Nanobody design against an AraC-like DNA-binding protein

The target is an AraC-like DNA-binding protein from Luteibacter, possibly a single domain of it: MNESRLPPWARERLQRFIDAHLGRRLAISELASSIGYSESYFFRAFKASFGSTPHAYVLTRRLERACELMLATDDALSDIAVRCGLADQAHFTRRFRRAFDTPPGEWRRRERAVTFPP

The starting nanobody, numbered sequentially and not by an antibody scheme, is: QVQLVETGGGLVQAGGSLRLSCAASGNVRYYNQRGWYRQAPGKQRELVAAITSRGSTTYADSVQGRFTISRDNAKNAVYLQMNSLTPEDTAVYFCNAAFYLKDEGDDSLNYWGQGTQVTVSS

Predicted complex (target, then binder):
């Protein structure tokens, strides 16, 4: 459990950094540098601490933010995709469908019906 | 911050029933899988039941037909109805939320509750 885990301050800094910059490209080197680590050590320590690779974590956070925006706003899916750092609506739809087994538009309609029933 | 809290555990006689609840805070409702795992003393944690965001369910063979997982998105809650309990069901039961990424090496982000004890006496 304790082999390569990040200290709490580094984990918290990474979480805040990633969440603040989801809307743009995030290089792994940039994430490692934000806490003063080499890339190779960073990958191991990140996986041990977060339970996933940095790439998977960032994608998850992007899709989570997209879900928040789909429920909180009436923004078009194309605008949400770009704001969440997903290249375009087609890319967003493909990643979303793989994660949720449904297109984002259908997911949005269904989740709004549950959250805000008529 | 995501937190998962299990309730509903306790002592029950064999043949009885219990219903576990998992209340969640934060964005866990958007995670594409919710589940229940259990760990008996000296054993590995094992999957009991899982439910996807679309409602598809999966059960361990040992509980199929006796346990039912369900969710209430409005309350951000997941439930495990456990019927026909046997002493072999005795374990700590953990609620799980996962963001599973197919074809990304099956990588996932997981959140776990603290666990609730279920004890089935004969």
């Amino acid at each position: 459990m304790n082999e390569s885990r990040l200290p709490p301050w580094a984990r918290e800094r990474l979480q805040r950094f990633i969440d603040a910059h989801l809307g743009r490209r995030l290089a792994i080197s940039e994430l490692a540098s934000s806490i003063g680590y080499s890339e190779s050590y960073f990958f191991r320590a990140f996986k041990a601490s977060f339970g996933s690779t940095p790439h998977a974590y960032v994608l998850t956070r992007r899709l989570e933010r997209a879900c928040e925006l789909m429920l909180a706003t009436d923004d078009a899916l194309s605008d949400i995709a770009v704001r969440c750092g997903l290249a375009d609506q087609a890319h967003f739809t493909r990643r979303f469908r793989r994660a949720f087994d449904t297109p984002p538009g259908e997911w949005r309609r269904r989740e709004r019906a549950v959250t805000f029933p008529p | 911050q995501v937190q998962l809290v299990e309730t509903g555990g306790g002592l029950v006689q064999a043949g009885g029933s219990l219903r576990l609840s998992c209340a969640a805070s934060g964005n866990v409702r958007y995670y594409n899988q919710r589940g229940w795992y259990r760990q008996a003393p000296g054993k590995q944690r094992e999957l009991v039941a899982a439910i996807t965001s679309r409602g598809s369910t999966t059960y361990a063979d040992s509980v199929q037909g006796r346990f039912t997982i369900s969710r209430d998105n409005a309350k951000n809650a997941v439930y495990l109805q456990m019927n026909s309990l046997t002493p072999e069901d005795t374990a700590v039961y953990f609620c799980n939320a996962a963001f599973y990424l197919k074809d990304e090496g099956d990588d996932s982000l997981n959140y776990w509750g603290q666990g609730t004890q279920v004890t089935v006496s004969s």

All structures and effects described here are predictions from models, and none has been checked by experiment.

Step 1, R29K/S53T/S108K, is predicted to be damaging relative to the starting design. It swaps one positive side chain for another in CDR1, adds a methyl group in CDR2 and adds a positive charge in CDR3. Neither design can be placed reliably on the target, so contacts offer no explanation.

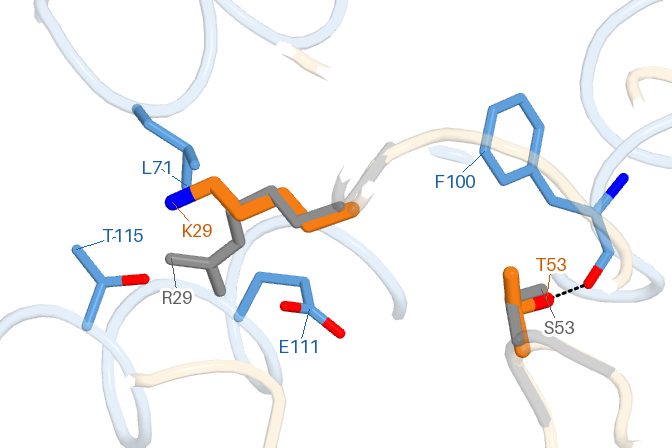
R29K and S53T with target L71, F100, E111 and T115, showing old side chains in gray, new ones in orange and target residues in blue. The close-ups each come from a single predicted structure, whose polar contacts are dashed; the description keeps to bonds found in a majority of the models.

Step 2, R54G/L101V, underperforms the starting design in silico. CDR2 gives up a long, charged side chain for flexible glycine, and a hydrophobic side chain in CDR3 gets shorter. The binding mode is uncertain both before and after, which leaves the cause open.

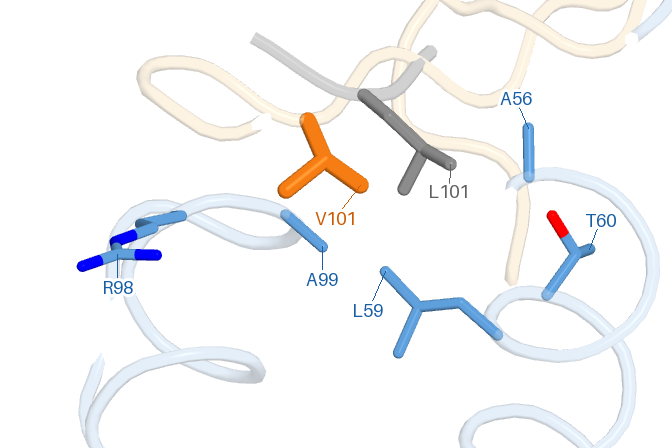
L101V with target A56, L59, T60, R98 and A99.

In step 3, S53T/R54V/F99W is expected to be a weaker binder. It puts two beta-branched residues in CDR2 and enlarges an aromatic side chain in CDR3, without producing a well-defined complex.

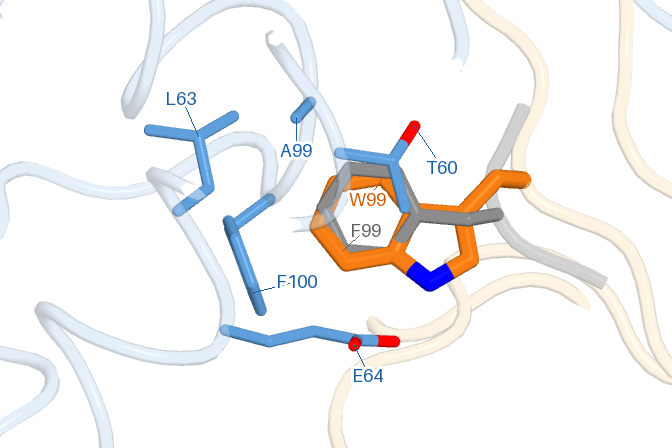
F99W with target T60, L63, E64, A99 and F100.

Step 4, Y30N/E104Y, is predicted to be tolerated, with about the same performance as the start. CDR1 loses an aromatic ring and CDR3 gains one in place of an acid. With no dependable interface in either design, this says little about either position, and the starting design remains the incumbent.

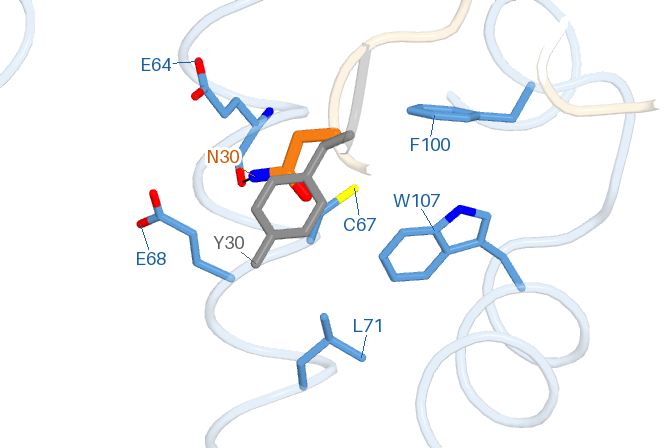
Y30N with target E64, C67, L71 and W107.

In step 5, Y100K/D103S/D107F is predicted to bind more tightly and becomes the incumbent. The nanobody now has a defined position on the target. Its new F107 lies against target G51, S52, Y57 and T60, its S103 meets target R98, and its K100 only grazes target A99. Replacing aspartate, which is costly to bury, with a ring that can cover a tyrosine and a threonine plausibly helps to seat CDR3. The three mutations arrive together, however, so none can take the credit alone.

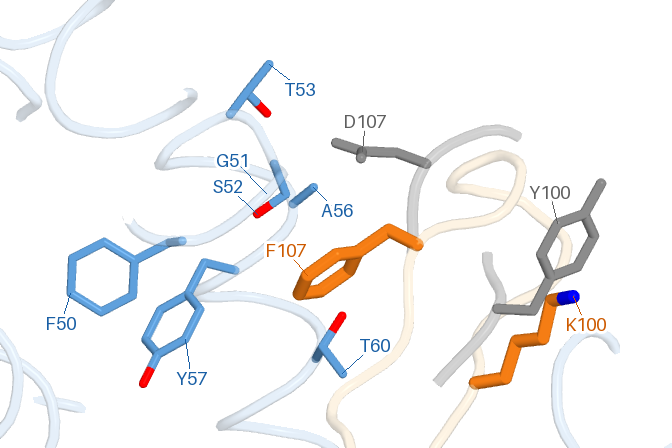
D107F and Y100K with target G51, S52, Y57 and T60.

Step 6, Q33R/T52D, outperforms the incumbent in silico and is carried forward. Neither binder position, 33 in CDR1 or 52 in CDR2, keeps a consistent contact with the target before or after. The new, opposite charges might help to organize the nanobody's own loops, but the interface contacts do not explain the gain.

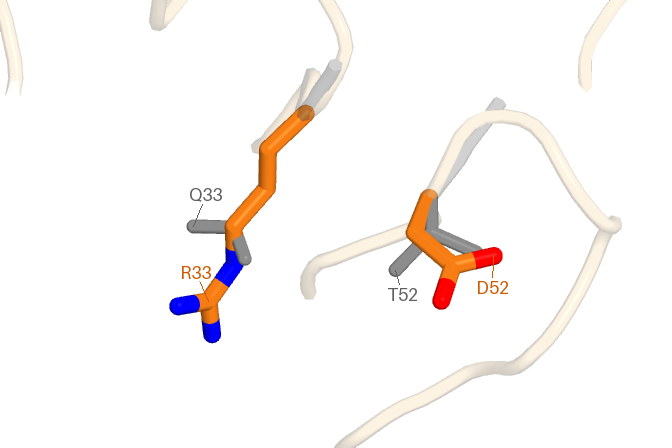
Q33R and T52D, with the old binder overlaid on the new pose and no target residue close enough to draw.

Step 7, S103D, is predicted to be strongly damaging and is dropped. The CDR3 serine only brushes target R98 and A99, whereas the restored aspartate rests against R98 and forms a salt bridge with it. Other contacts shift too. Binder N32 gains a hydrogen bond to the backbone of target A99, and binder R54 and L101 reach target D101 and A56, respectively. Meanwhile, binder R29 loses its packing against target T115, binder F99 leaves target C67, and binder L101 leaves target L63. The ion pair may come at the price of more valuable packing elsewhere, so a new salt bridge has to be judged with the whole interface in view.

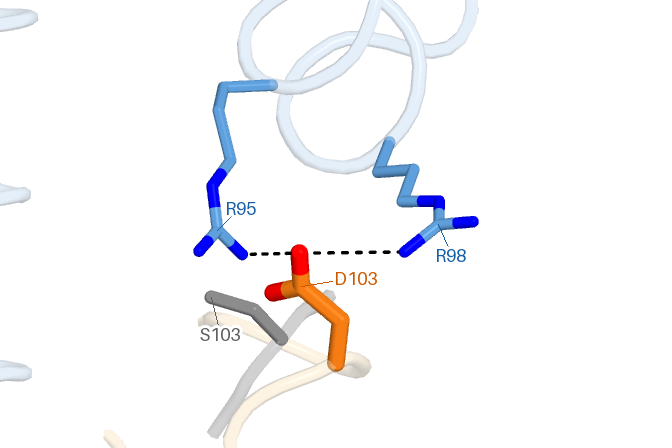
S103D with target R95 and R98, the old binder overlaid on the new pose.

With F99N in step 8, the nanobody is predicted to bind far more weakly. In the incumbent, this CDR3 phenylalanine sits among target T60, L63, E64, C67 and F100, a largely nonpolar patch formed by helices. The mutant has no reliable placement. Asparagine is probably too small and too polar to stand in for the ring, and F99 stays.

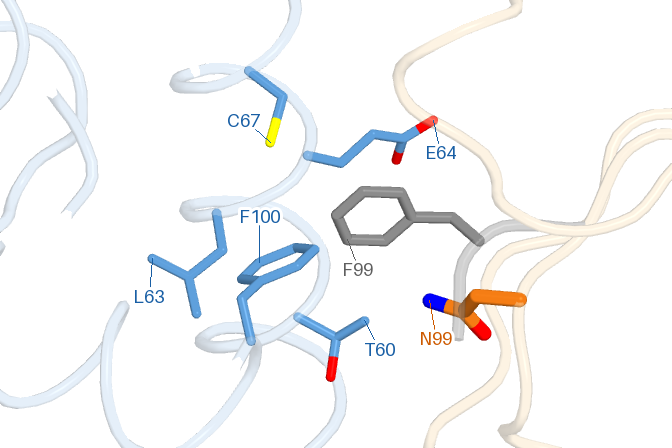
F99N overlaid on the earlier pose, with target T60, L63, E64, C67 and F100.

Step 9, L109Q, underperforms by a wide margin in silico. Binder L109, late in CDR3, nestles against target Y57, T60, R61 and E64, and with glutamine there the complex is no longer well defined. Although these target residues are polar or charged, their ring, methyl and methylene groups offer nonpolar surface. Leucine likely suits that surface better than an amide of similar size does.

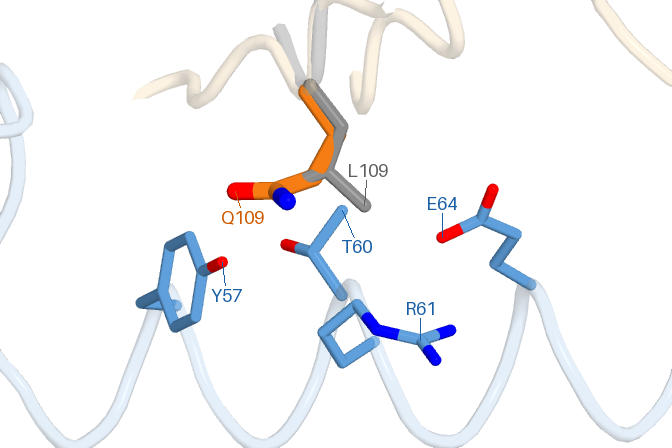
L109Q overlaid on the earlier pose, with target Y57, T60, R61 and E64.

In step 10, R29K/L109A is expected to be a much weaker binder. The incumbent's R29, in CDR1, forms a salt bridge with target E111, touches target V114 and T115, and hydrogen-bonds to the latter. Lysine keeps the charge but lacks the broad guanidinium group, while alanine removes most of the leucine that covers target Y57, T60, R61 and E64. No clear binding mode survives. The result fits a need for nonpolar bulk at binder position 109, though R29K may contribute.

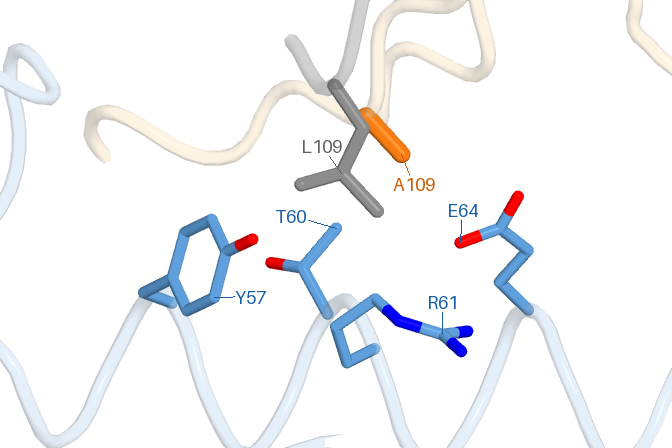
L109A overlaid on the earlier pose, with target Y57, T60, R61 and E64.

Step 11, L101N/G105P, is predicted to be advantageous, and both CDR3 mutations join the incumbent. Binder L101 contacts target T60, L63, A99 and F100; asparagine keeps only T60 and A99 but adds a hydrogen bond to T60. Next to it, binder K102 shifts its packing from target D101 to A99. Binder position 105 has no lasting target contact as either residue, though proline could stiffen the loop. The gain may reflect the hydrogen bond, the restrained backbone or both.

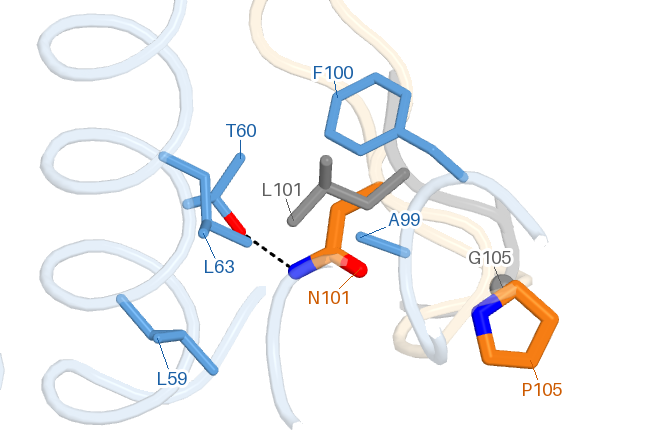
L101N and G105P with target L59, T60, L63, A99 and F100.

In step 12, A98L is predicted to bind more tightly and is kept. This residue at the base of CDR3 makes no persistent contact with the target as alanine or as leucine. Elsewhere, binder Q1 gains contact with target D19, binder Y30 loses target E68, and binder F99 loses target L63. The larger side chain may support the loop from within the nanobody, but these contact changes do not clearly account for the benefit.

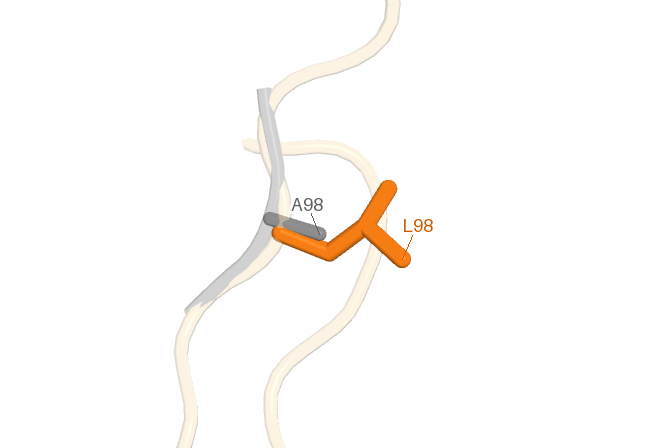
A98L, with no target residue close enough to draw.

Step 13, R29E/K100Y/F107L, is predicted to be highly damaging. The incumbent's R29 touches target V114, its K100 skims target A99 and F100, and its F107 covers target S52, Y57 and T60. The mutant cannot be positioned with any certainty. Reversing the CDR1 charge could repel target E111, and leucine lacks the flat face of phenylalanine, but the three effects cannot be separated.

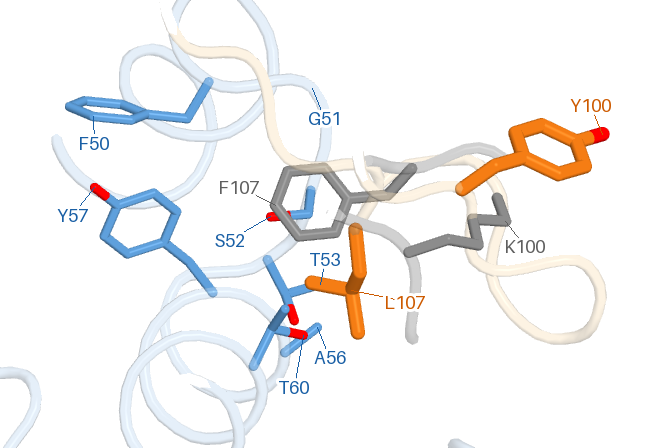
F107L and K100Y overlaid on the earlier pose, with target S52, A56, Y57 and T60.

In step 14, F99M/S103F/F107V is predicted to bind much more weakly. Flexible methionine replaces the ring against target T60, E64, C67 and F100, and short valine replaces the ring against target S52, Y57 and T60. A bulky phenylalanine also takes the place of the serine beside target R98. The interface becomes ill defined, perhaps through lost aromatic packing, crowding at the serine's site or both.

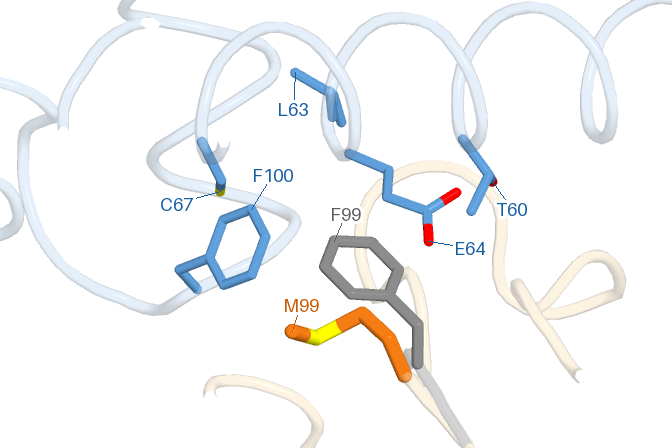
F99M overlaid on the earlier pose, with target T60, L63, E64, C67 and F100.

Step 15, F107D, greatly underperforms the incumbent in silico. Restoring the starting aspartate removes the ring from target S52, Y57 and T60, and the nanobody loses its defined placement. This single mutation shows that the modelled complex depends on binder F107, probably because a small, strongly hydrated carboxylate cannot supply the same packing.

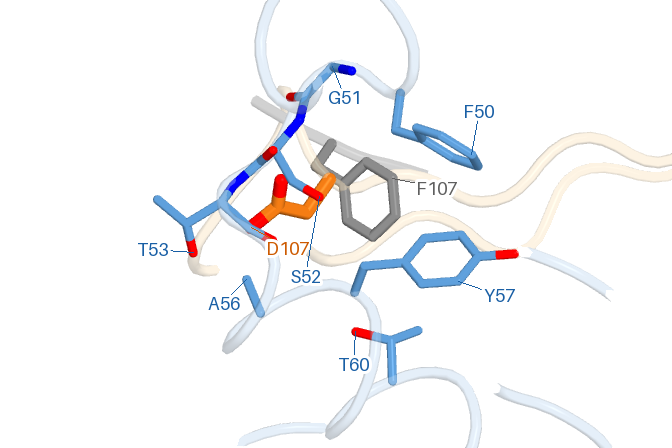
F107D overlaid on the earlier pose, with target G51, S52, Y57 and T60.

Step 16, R54G/S103D/F107D, is expected to give a far weaker binder. The incumbent's R54 has no regular partner on the target, while its S103 meets target R98 and its F107 lies on the patch around target Y57. Again no trustworthy complex emerges. Each aspartate is predicted to be very damaging alone, so the result says little about the CDR2 glycine.

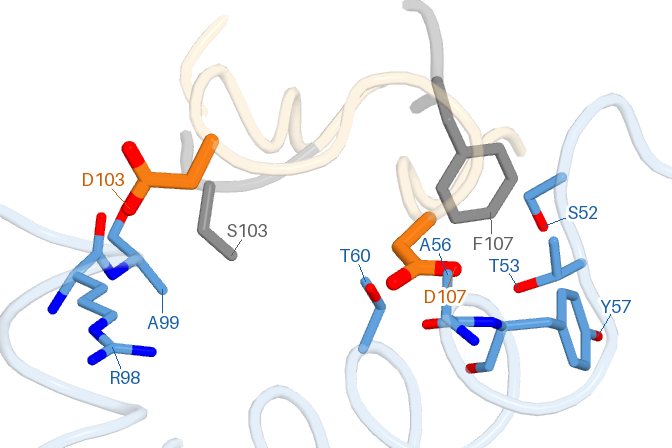
F107D and S103D overlaid on the earlier pose, with target S52, Y57, T60 and R98.

Step 17, R54K/N101L, is predicted to be tolerated, performing about as well as the incumbent without replacing it. Binder position 54 stays out of sustained contact. Leucine at binder position 101 gives up the hydrogen bond to target T60 but regains target L63 and F100, while binder F99 loses target C67. Wider packing may roughly offset the lost contacts. Although R54K complicates the comparison, the asparagine does not appear essential.

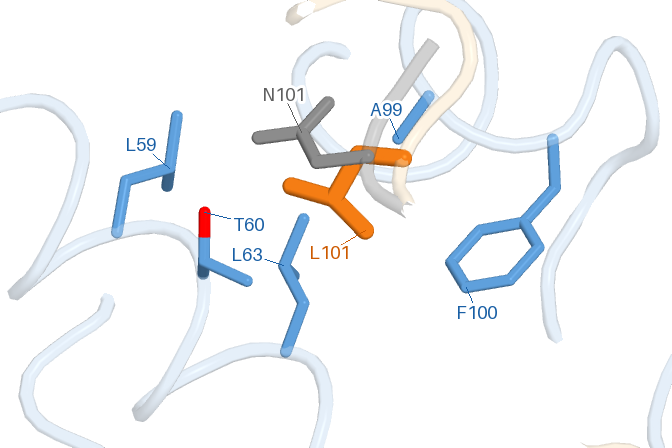
N101L with target L59, T60, L63, A99 and F100.

The best design is the incumbent from step 12, which carries Q33R/T52D/A98L/Y100K/L101N/D103S/G105P/D107F. It is predicted to bind far more tightly than the start, through a confidently modelled interface, and its sequence is: QVQLVETGGGLVQAGGSLRLSCAASGNVRYYNRRGWYRQAPGKQRELVAAIDSRGSTTYADSVQGRFTISRDNAKNAVYLQMNSLTPEDTAVYFCNALFKNKSEPDFSLNYWGQGTQVTVSS

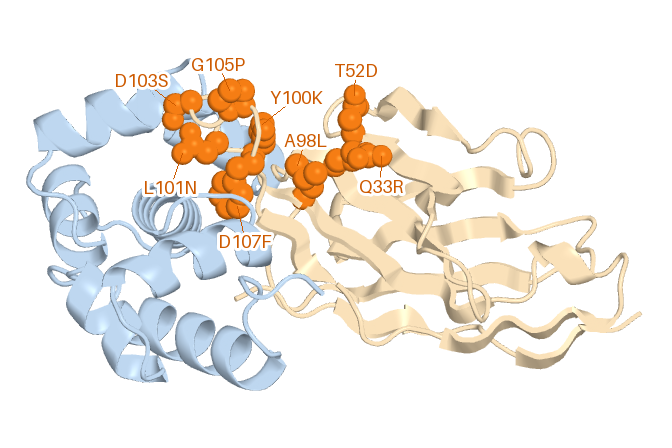
The whole final complex, with the target in pale blue, the binder in pale orange and side chains that differ from the start as orange spheres.

The predictions favor a CDR3 that lays three hydrophobic side chains along the target helix bearing Y57, T60, E64 and C67. Phenylalanine suits binder position 99, against target T60, E64, C67 and F100, and binder position 107, against target S52, Y57 and T60. Leucine suits binder position 109, against target Y57, T60, R61 and E64. These have the firmest support, since a single polar or charged replacement at any of them is predicted to be very damaging.

Around that core, binder Y31 and Y111 hydrogen-bond to target E64, and binder Y30 covers target C67, L71 and W107. Binder K102 pairs its backbone with that of target A99 and forms a salt bridge with target D101. At the edges, binder Q1 hydrogen-bonds to target D19, binder R29 meets target V114, and binder E104 meets target A56. None of these binder residues is mutated alone, so their preferences rest on the modelled contacts. Binder position 101 appears to accept asparagine or leucine, and the predictions also favor L98 and the R33/D52 pair, which seem to act indirectly.

The predictions argue against asparagine at binder position 99, aspartate at 107 and glutamine at 109. Smaller or nonaromatic hydrophobic substitutes there also fare poorly, though only in combination with other mutations. At binder position 103 they favor small, neutral serine over aspartate, even though aspartate can form a salt bridge with target R98.